The target is a bacterial polymer-forming cytoskeletal protein.

Target sequence: MFGKKNVTETKGSAPTYLGGGMKIDGKIIGKKPIWMDGELKGNIECESEVVIGPTAKIEATIKAATIKVNGQVKGDLYASARMEVLSQGKIQGNLTNLPGALIIHEGGIVEGQCVTTSKEEIKKIMPSWINAVDTKLKSFSRKEEAPENTEKKLEKQPS

Starting minibinder sequence: GEEVQLAPPMLQRGDLYLITLYRRRDPDTGEESSRLVITDPDGDPLIIEFNRPVFVQDYSPDPDRGFAMHYTVPNPDDPSKPERRELRFSN

The predicted pose of the binder on its target:
């Protein structure tokens, strides 16, 4: 009867819920926790937690501090703190985690490699959350060069 | 060029959200994209980038989950019949 967001109070702020009818070919970027029940092809980048709900169908690279999967994901997942595959979770792709930071619950399915890395290495993979969010807000109103390309940050002026 | 669609401030259980949609066309390739920015009461943004133009039609309350944004995207098979989509969010 109730959705996953039937919370009375709890620890910290409530997550942003995304679901129902959502079908995105693109990218989701957030700072607060995200609960995702819709369809996405592309990327999810979150500073905190991403929860993939049981009705979700995701074909994406997911980068977050914590990732919890209870739906279908095809792609590569990078968690800088913790990753859990819940009882309805099914992942086709590679999971990259810190040592001891992956939990696969009964019923969870992973078809791919589970790669353990160090804090130093995974930090190189994670985007700079604060600057990346601010830069994207400011620069979207002009033509933005295709995403970086190993080029140093020699930008730029919005012109 | 670029177009902006502003929503009225959205009030959910006393919390104020600001929603802005940007539509952009790449002048070199003609490809169209959109960026939806939802700013929550703490000022933290949620950004959703779409690889196509998004046209917001309206917003409706969602008694269980906050509110929903109803939007359309072009239908490549029939331009006279845009695809209707829905994004639901709450905090």

Every structure and binding effect described here is a computed prediction, not a measurement.

What does Q57R, in the binder's strand 5, do? Computed binding stays about the same, and the starting design is kept. The pose shifts, but neither glutamine nor arginine makes steady contact with the target.

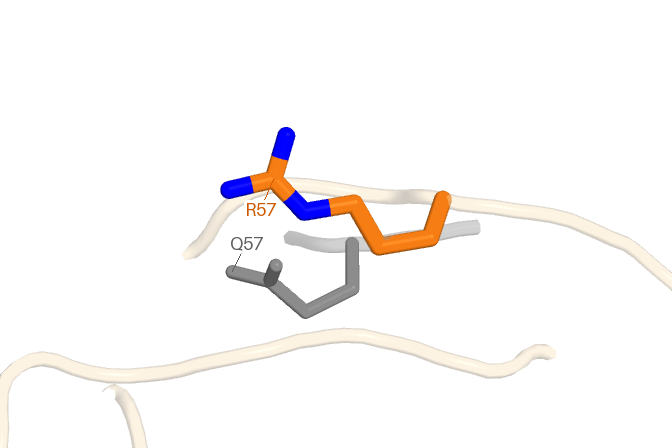
Q57R, with no target residue near enough to draw; close-ups show old side chains in gray, new ones in orange and target residues in blue. Here and below, any dashes link polar atoms that lie close in one sampled model; the text goes by what most predictions agree on, which may be fewer bonds.

How do F50L in strand 4 and V73S in strand 6 fare together? The modelled interaction gets weaker. Leucine rests against target Ile24 as phenylalanine did, and position 73 has no steady target contact either way. Less hydrophobic bulk at either site could be responsible.

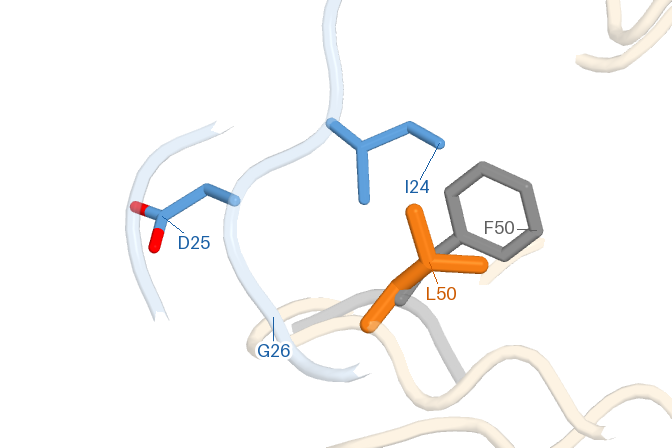
F50L beside target Ile24, Asp25 and Gly26.

What follows from I47E with I48Y, both in strand 4? Computed binding drops sharply, and no reliable pose emerges. Binder Ile47 had formed a backbone hydrogen bond with target Ile29, while Ile48 nestled against target Ile24 and Ile28. A charge or a larger, more polar ring may suit this hydrophobic stretch poorly.

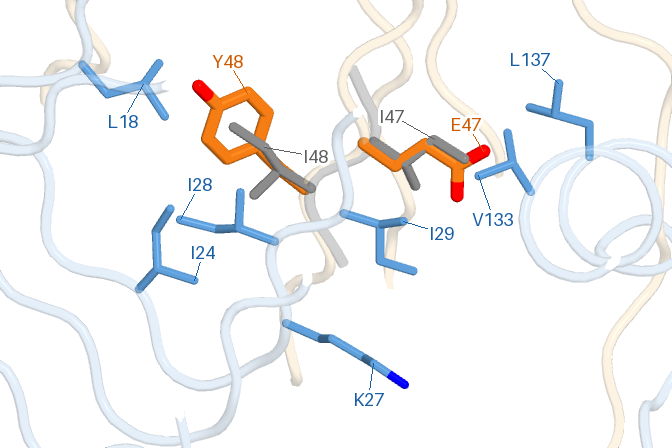
I47E and I48Y laid onto the earlier pose, near target Ile24, Ile28 and Ile29.

What about L87N, in strand 7? The variant is predicted to bind worse. Asparagine still meets target Met22, but a polar amide is probably a poorer partner for it than leucine. As the pose moves, binder Phe89 gains target Leu18 and Met22, while binder Ile48 loses target Ile28.

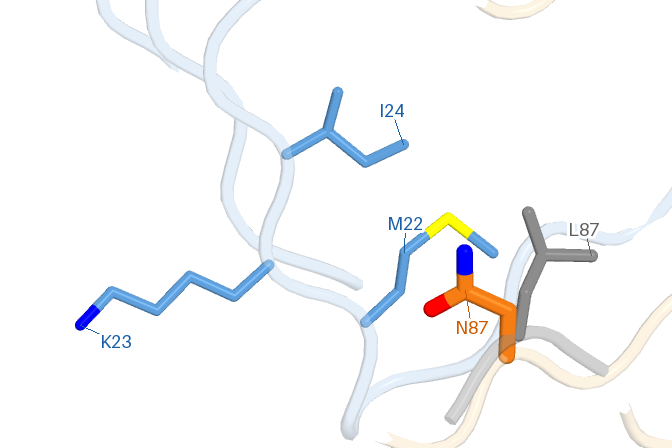
L87N near target Met22, Lys23 and Ile24, with the old binder laid onto the new pose.

How does Y22W in strand 2 fare with E49P in strand 4? The pair underperforms badly in silico, leaving no dependable pose. Binder Tyr22 had no steady target contact, but Glu49 paired its backbone with target Lys27. Proline lacks an amide hydrogen and may break that pairing, though the tryptophan could also contribute.

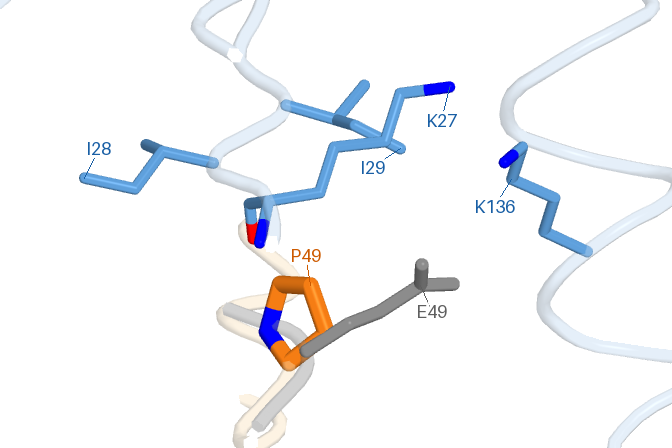
E49P laid onto the earlier pose, near target Lys27, Ile28 and Ile29.

And E49Y, combined with the loop substitution D28L? Computed binding hardly changes, so the starting design remains the best design so far. Tyrosine preserves the backbone bond to target Lys27 and adds contact with Lys27 and Ile29, while binder position 28 stays clear of the target. Position 49 apparently need not be acidic.

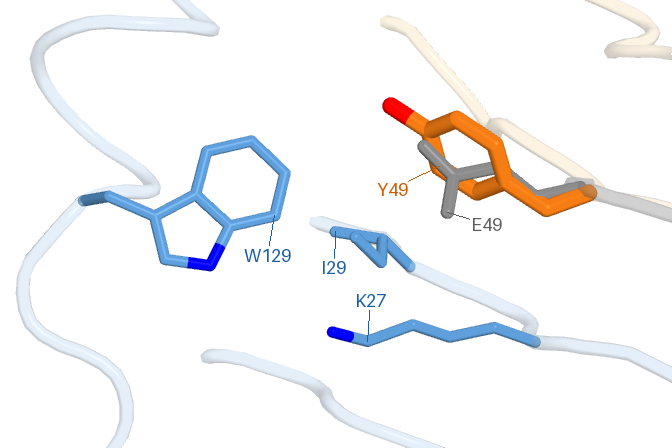
E49Y near target Lys27, Ile29 and Trp129, with the old binder laid onto the new pose.

What happens when L18D, in strand 2, accompanies Q57R? The modelled interaction gets stronger, and both substitutions are carried forward. Where leucine had no steady partner, Asp18 forms a salt bridge with Lys153 in the target's C-terminal tail. Binder Leu16, Tyr17 and Ile19 also gain tail contacts, although Asn51 loses a hydrogen bond to target Asp25. Since Q57R alone changed little and still has no partner, L18D is the likelier cause.

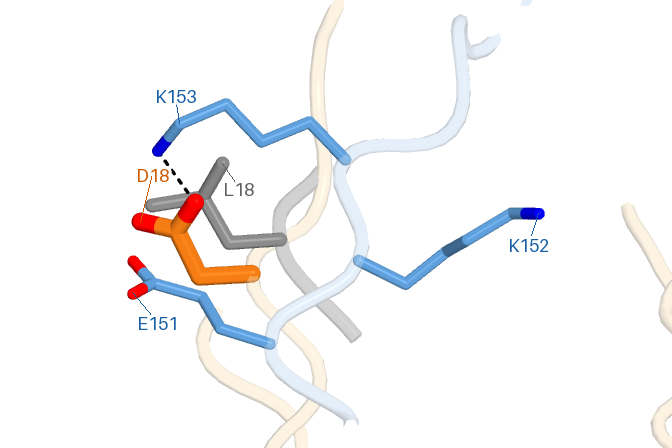
L18D beside target Glu151, Lys152 and Lys153.

Starting from that design, what do the loop substitution Y17D and strand 4's E49L do? Computed binding goes down. Binder Tyr17 had a backbone bond with target Leu154 and lay against Lys156; aspartate keeps neither, and other tail contacts vanish. Leu49 still pairs with target Lys27, so suspicion falls on Y17D, without proof.

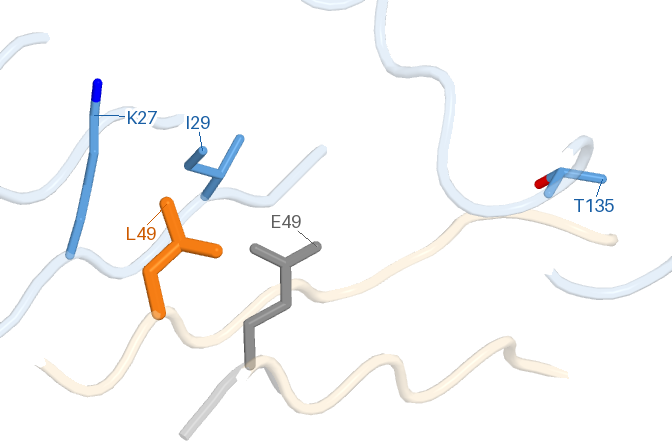
E49L beside target Lys27, Ile29 and Thr135.

How does R65Y, in strand 6, compare? It underperforms the best design so far in silico. Arginine only grazed target Tyr17, and tyrosine has no steady partner. That small local difference explains little, but the shifted pose loses tail contacts, including binder Arg23's salt bridge to target Glu148.

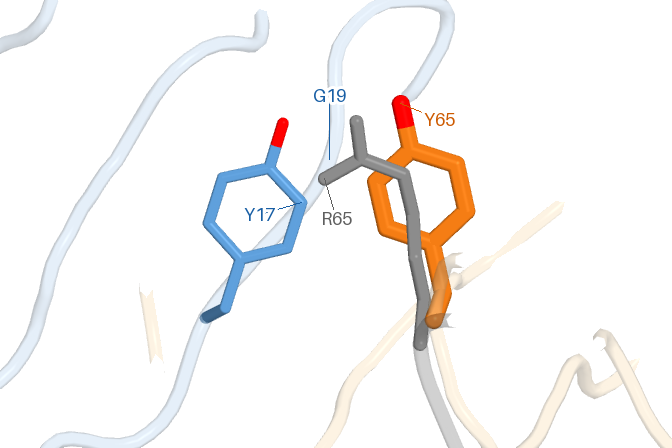
R65Y near target Tyr17 and Gly19, with the old binder laid onto the new pose.

What comes of I48W in strand 4 plus Y59E in strand 5? The variant is predicted to bind far worse, and its placement is uncertain. Tryptophan may be too large for Ile48's spot against target Ile24 and Ile28, while glutamate removes the ring that lay against target Lys152 and Leu154. Either could matter.

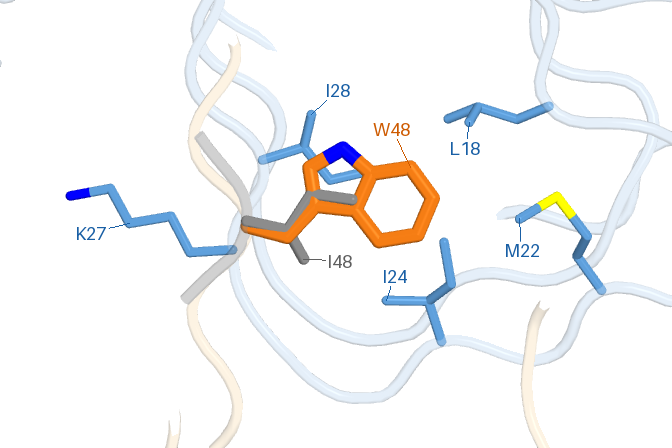
I48W among target Leu18, Met22, Ile24 and Ile28.

Does R24K, in strand 2, make a difference? The modelled interaction is essentially unchanged, and the substitution is not kept. Arginine brushed target Glu144 and lysine brushes Glu145, so the positive charge remains at a marginal contact.

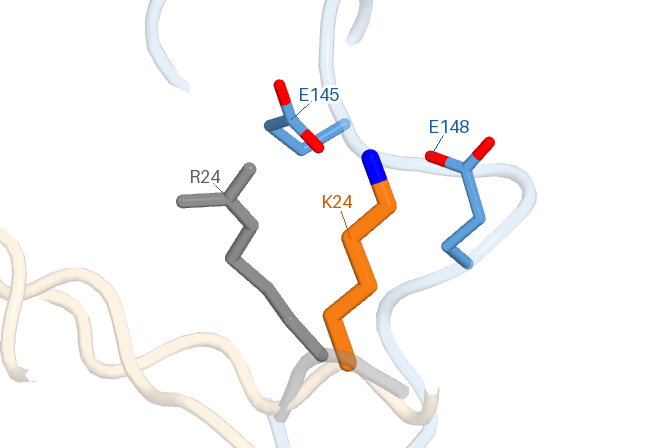
R24K near target Glu145 and Glu148, with the old binder laid onto the new pose.

What is the effect of D40N, in strand 3? Computed binding falls. Aspartate formed a salt bridge with target Lys32, which asparagine only skims, and several tail contacts go too. The two side chains are similar in size, so charge is probably what counts.

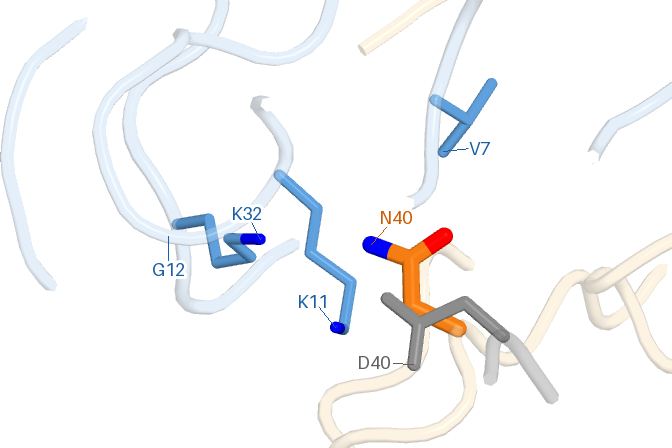
D40N near target Lys11, Gly12 and Lys32.

How does the loop substitution Y17E fare with I47A in strand 4? The variant is predicted to bind worse. Ala47 retains the backbone bond to target Ile29, but Glu17 loses tyrosine's hold on target Leu154 and Lys156, and neighbouring tail contacts disappear. This echoes the Y17D variant, though neither tests position 17 alone.

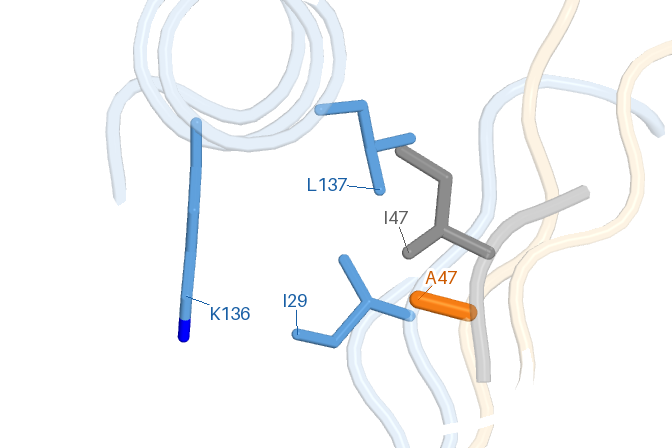
I47A beside target Ile29, Lys136 and Leu137.

What does L46Q do in strand 4? The modelled interaction gets much weaker. Leucine fitted against target Thr16 and Ile34, whereas glutamine hydrogen-bonds to the backbone of target Ile29. That bond seems a poor trade for nonpolar contact, and binder Arg52 also loses its salt bridge to target Asp25.

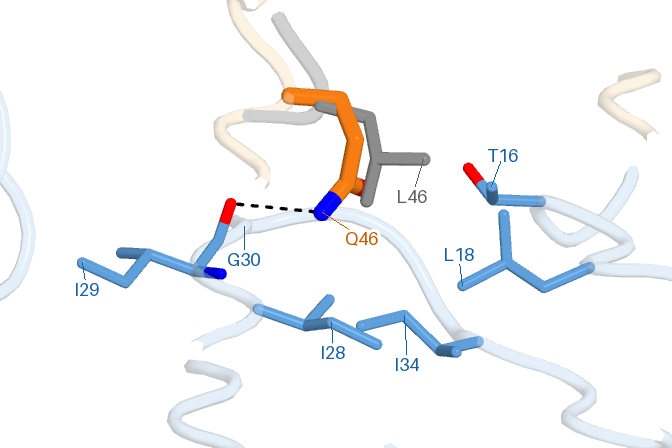
L46Q among target Thr16, Ile29 and Ile34.

What about two loop substitutions, N51E and N91H? Computed binding holds about level, and neither is kept. Glu51 maintains asparagine's backbone bond and contact with target Asp25. His91 gives up hydrogen bonds to target Thr16 and Lys156, only grazing Ala14 and Pro15. Other tail contacts are lost as well, so they do not always track the outcome.

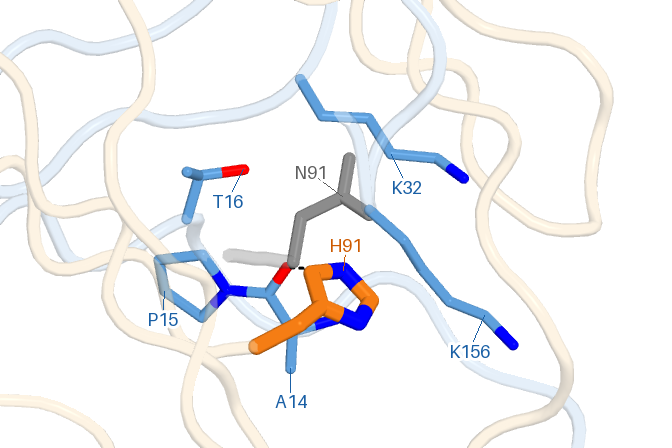
N91H near target Ala14, Pro15, Thr16 and Lys156.

How does L46V fare in strand 4? It underperforms in silico. Valine keeps leucine's contact with target Thr16 but no longer reaches Ile34, although binder Pro45 gains target Leu137. Together with L46Q, this suggests that the position needs reach as well as hydrophobicity.

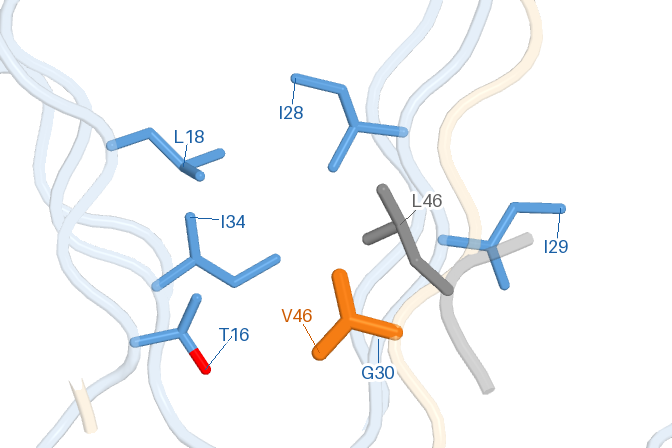
L46V among target Thr16, Ile28 and Ile34.

What does L87F do in strand 7? Computed binding goes up, and the substitution is kept. Leucine touched target Met22, while phenylalanine spans both Met22 and Leu18. Broader hydrophobic coverage plausibly outweighs the lost tail contacts with target Glu148 and Lys152, and it fits the decline seen with polar asparagine here.

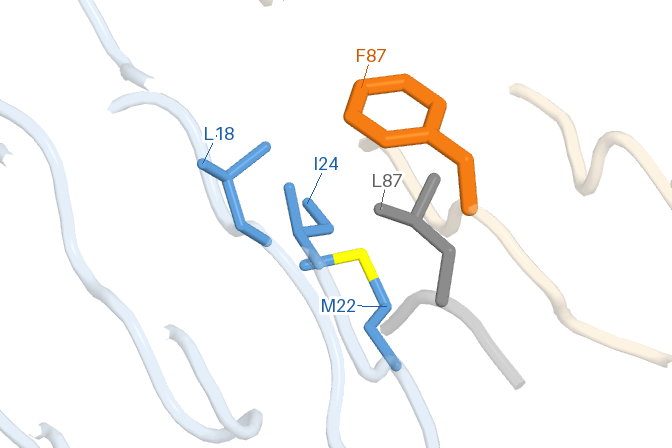
L87F beside target Leu18, Met22 and Ile24.

The best design overall carries L18D, Q57R and L87F. It has a confidently modelled interface and is predicted to bind better than the starting design.

Final sequence: GEEVQLAPPMLQRGDLYDITLYRRRDPDTGEESSRLVITDPDGDPLIIEFNRPVFVRDYSPDPDRGFAMHYTVPNPDDPSKPERREFRFSN

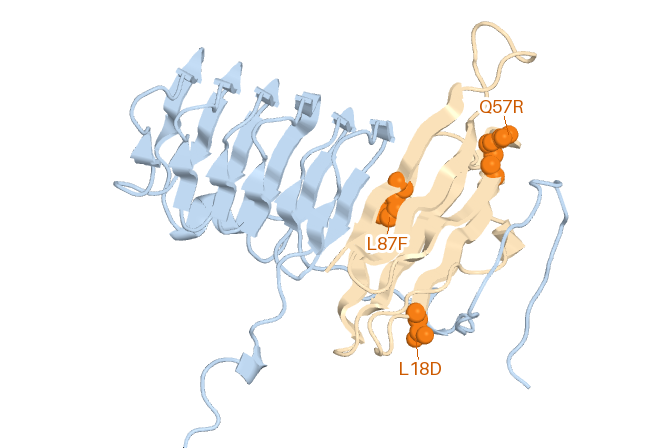
The final complex, with the target in pale blue, the binder in pale orange and side chains that differ from the start as orange spheres.

The predictions favor a binder that pairs with this target through two stretches of backbone. Binder positions 47, 49 and 51 bond to target Ile29, Lys27 and Asp25, while 88 and 90 bond to target Gly19 and Tyr17. Alongside these, they favor well-fitted hydrophobic side chains: Leu46 reaching target Ile34, Ile48 against Ile24 and Ile28, Phe50 against Ile24, and Phe87 across Leu18 and Met22.

Complementary charges complete the modelled interface, with binder Asp40, Asp42 and Asp44 facing target Lys32, and binder Arg52 and Arg85 facing target Asp25. Asp18 and Tyr17 appear worth keeping in the binder, although their tail contacts are not among the final design's steady ones.

The predictions disfavor polar side chains at binder positions 46 and 87, a shorter one at 46, loss of the charge at 40, and tyrosine at 65. Large aromatics at 48, proline at 49 and acids at 17 also look risky, though each appears only alongside another substitution.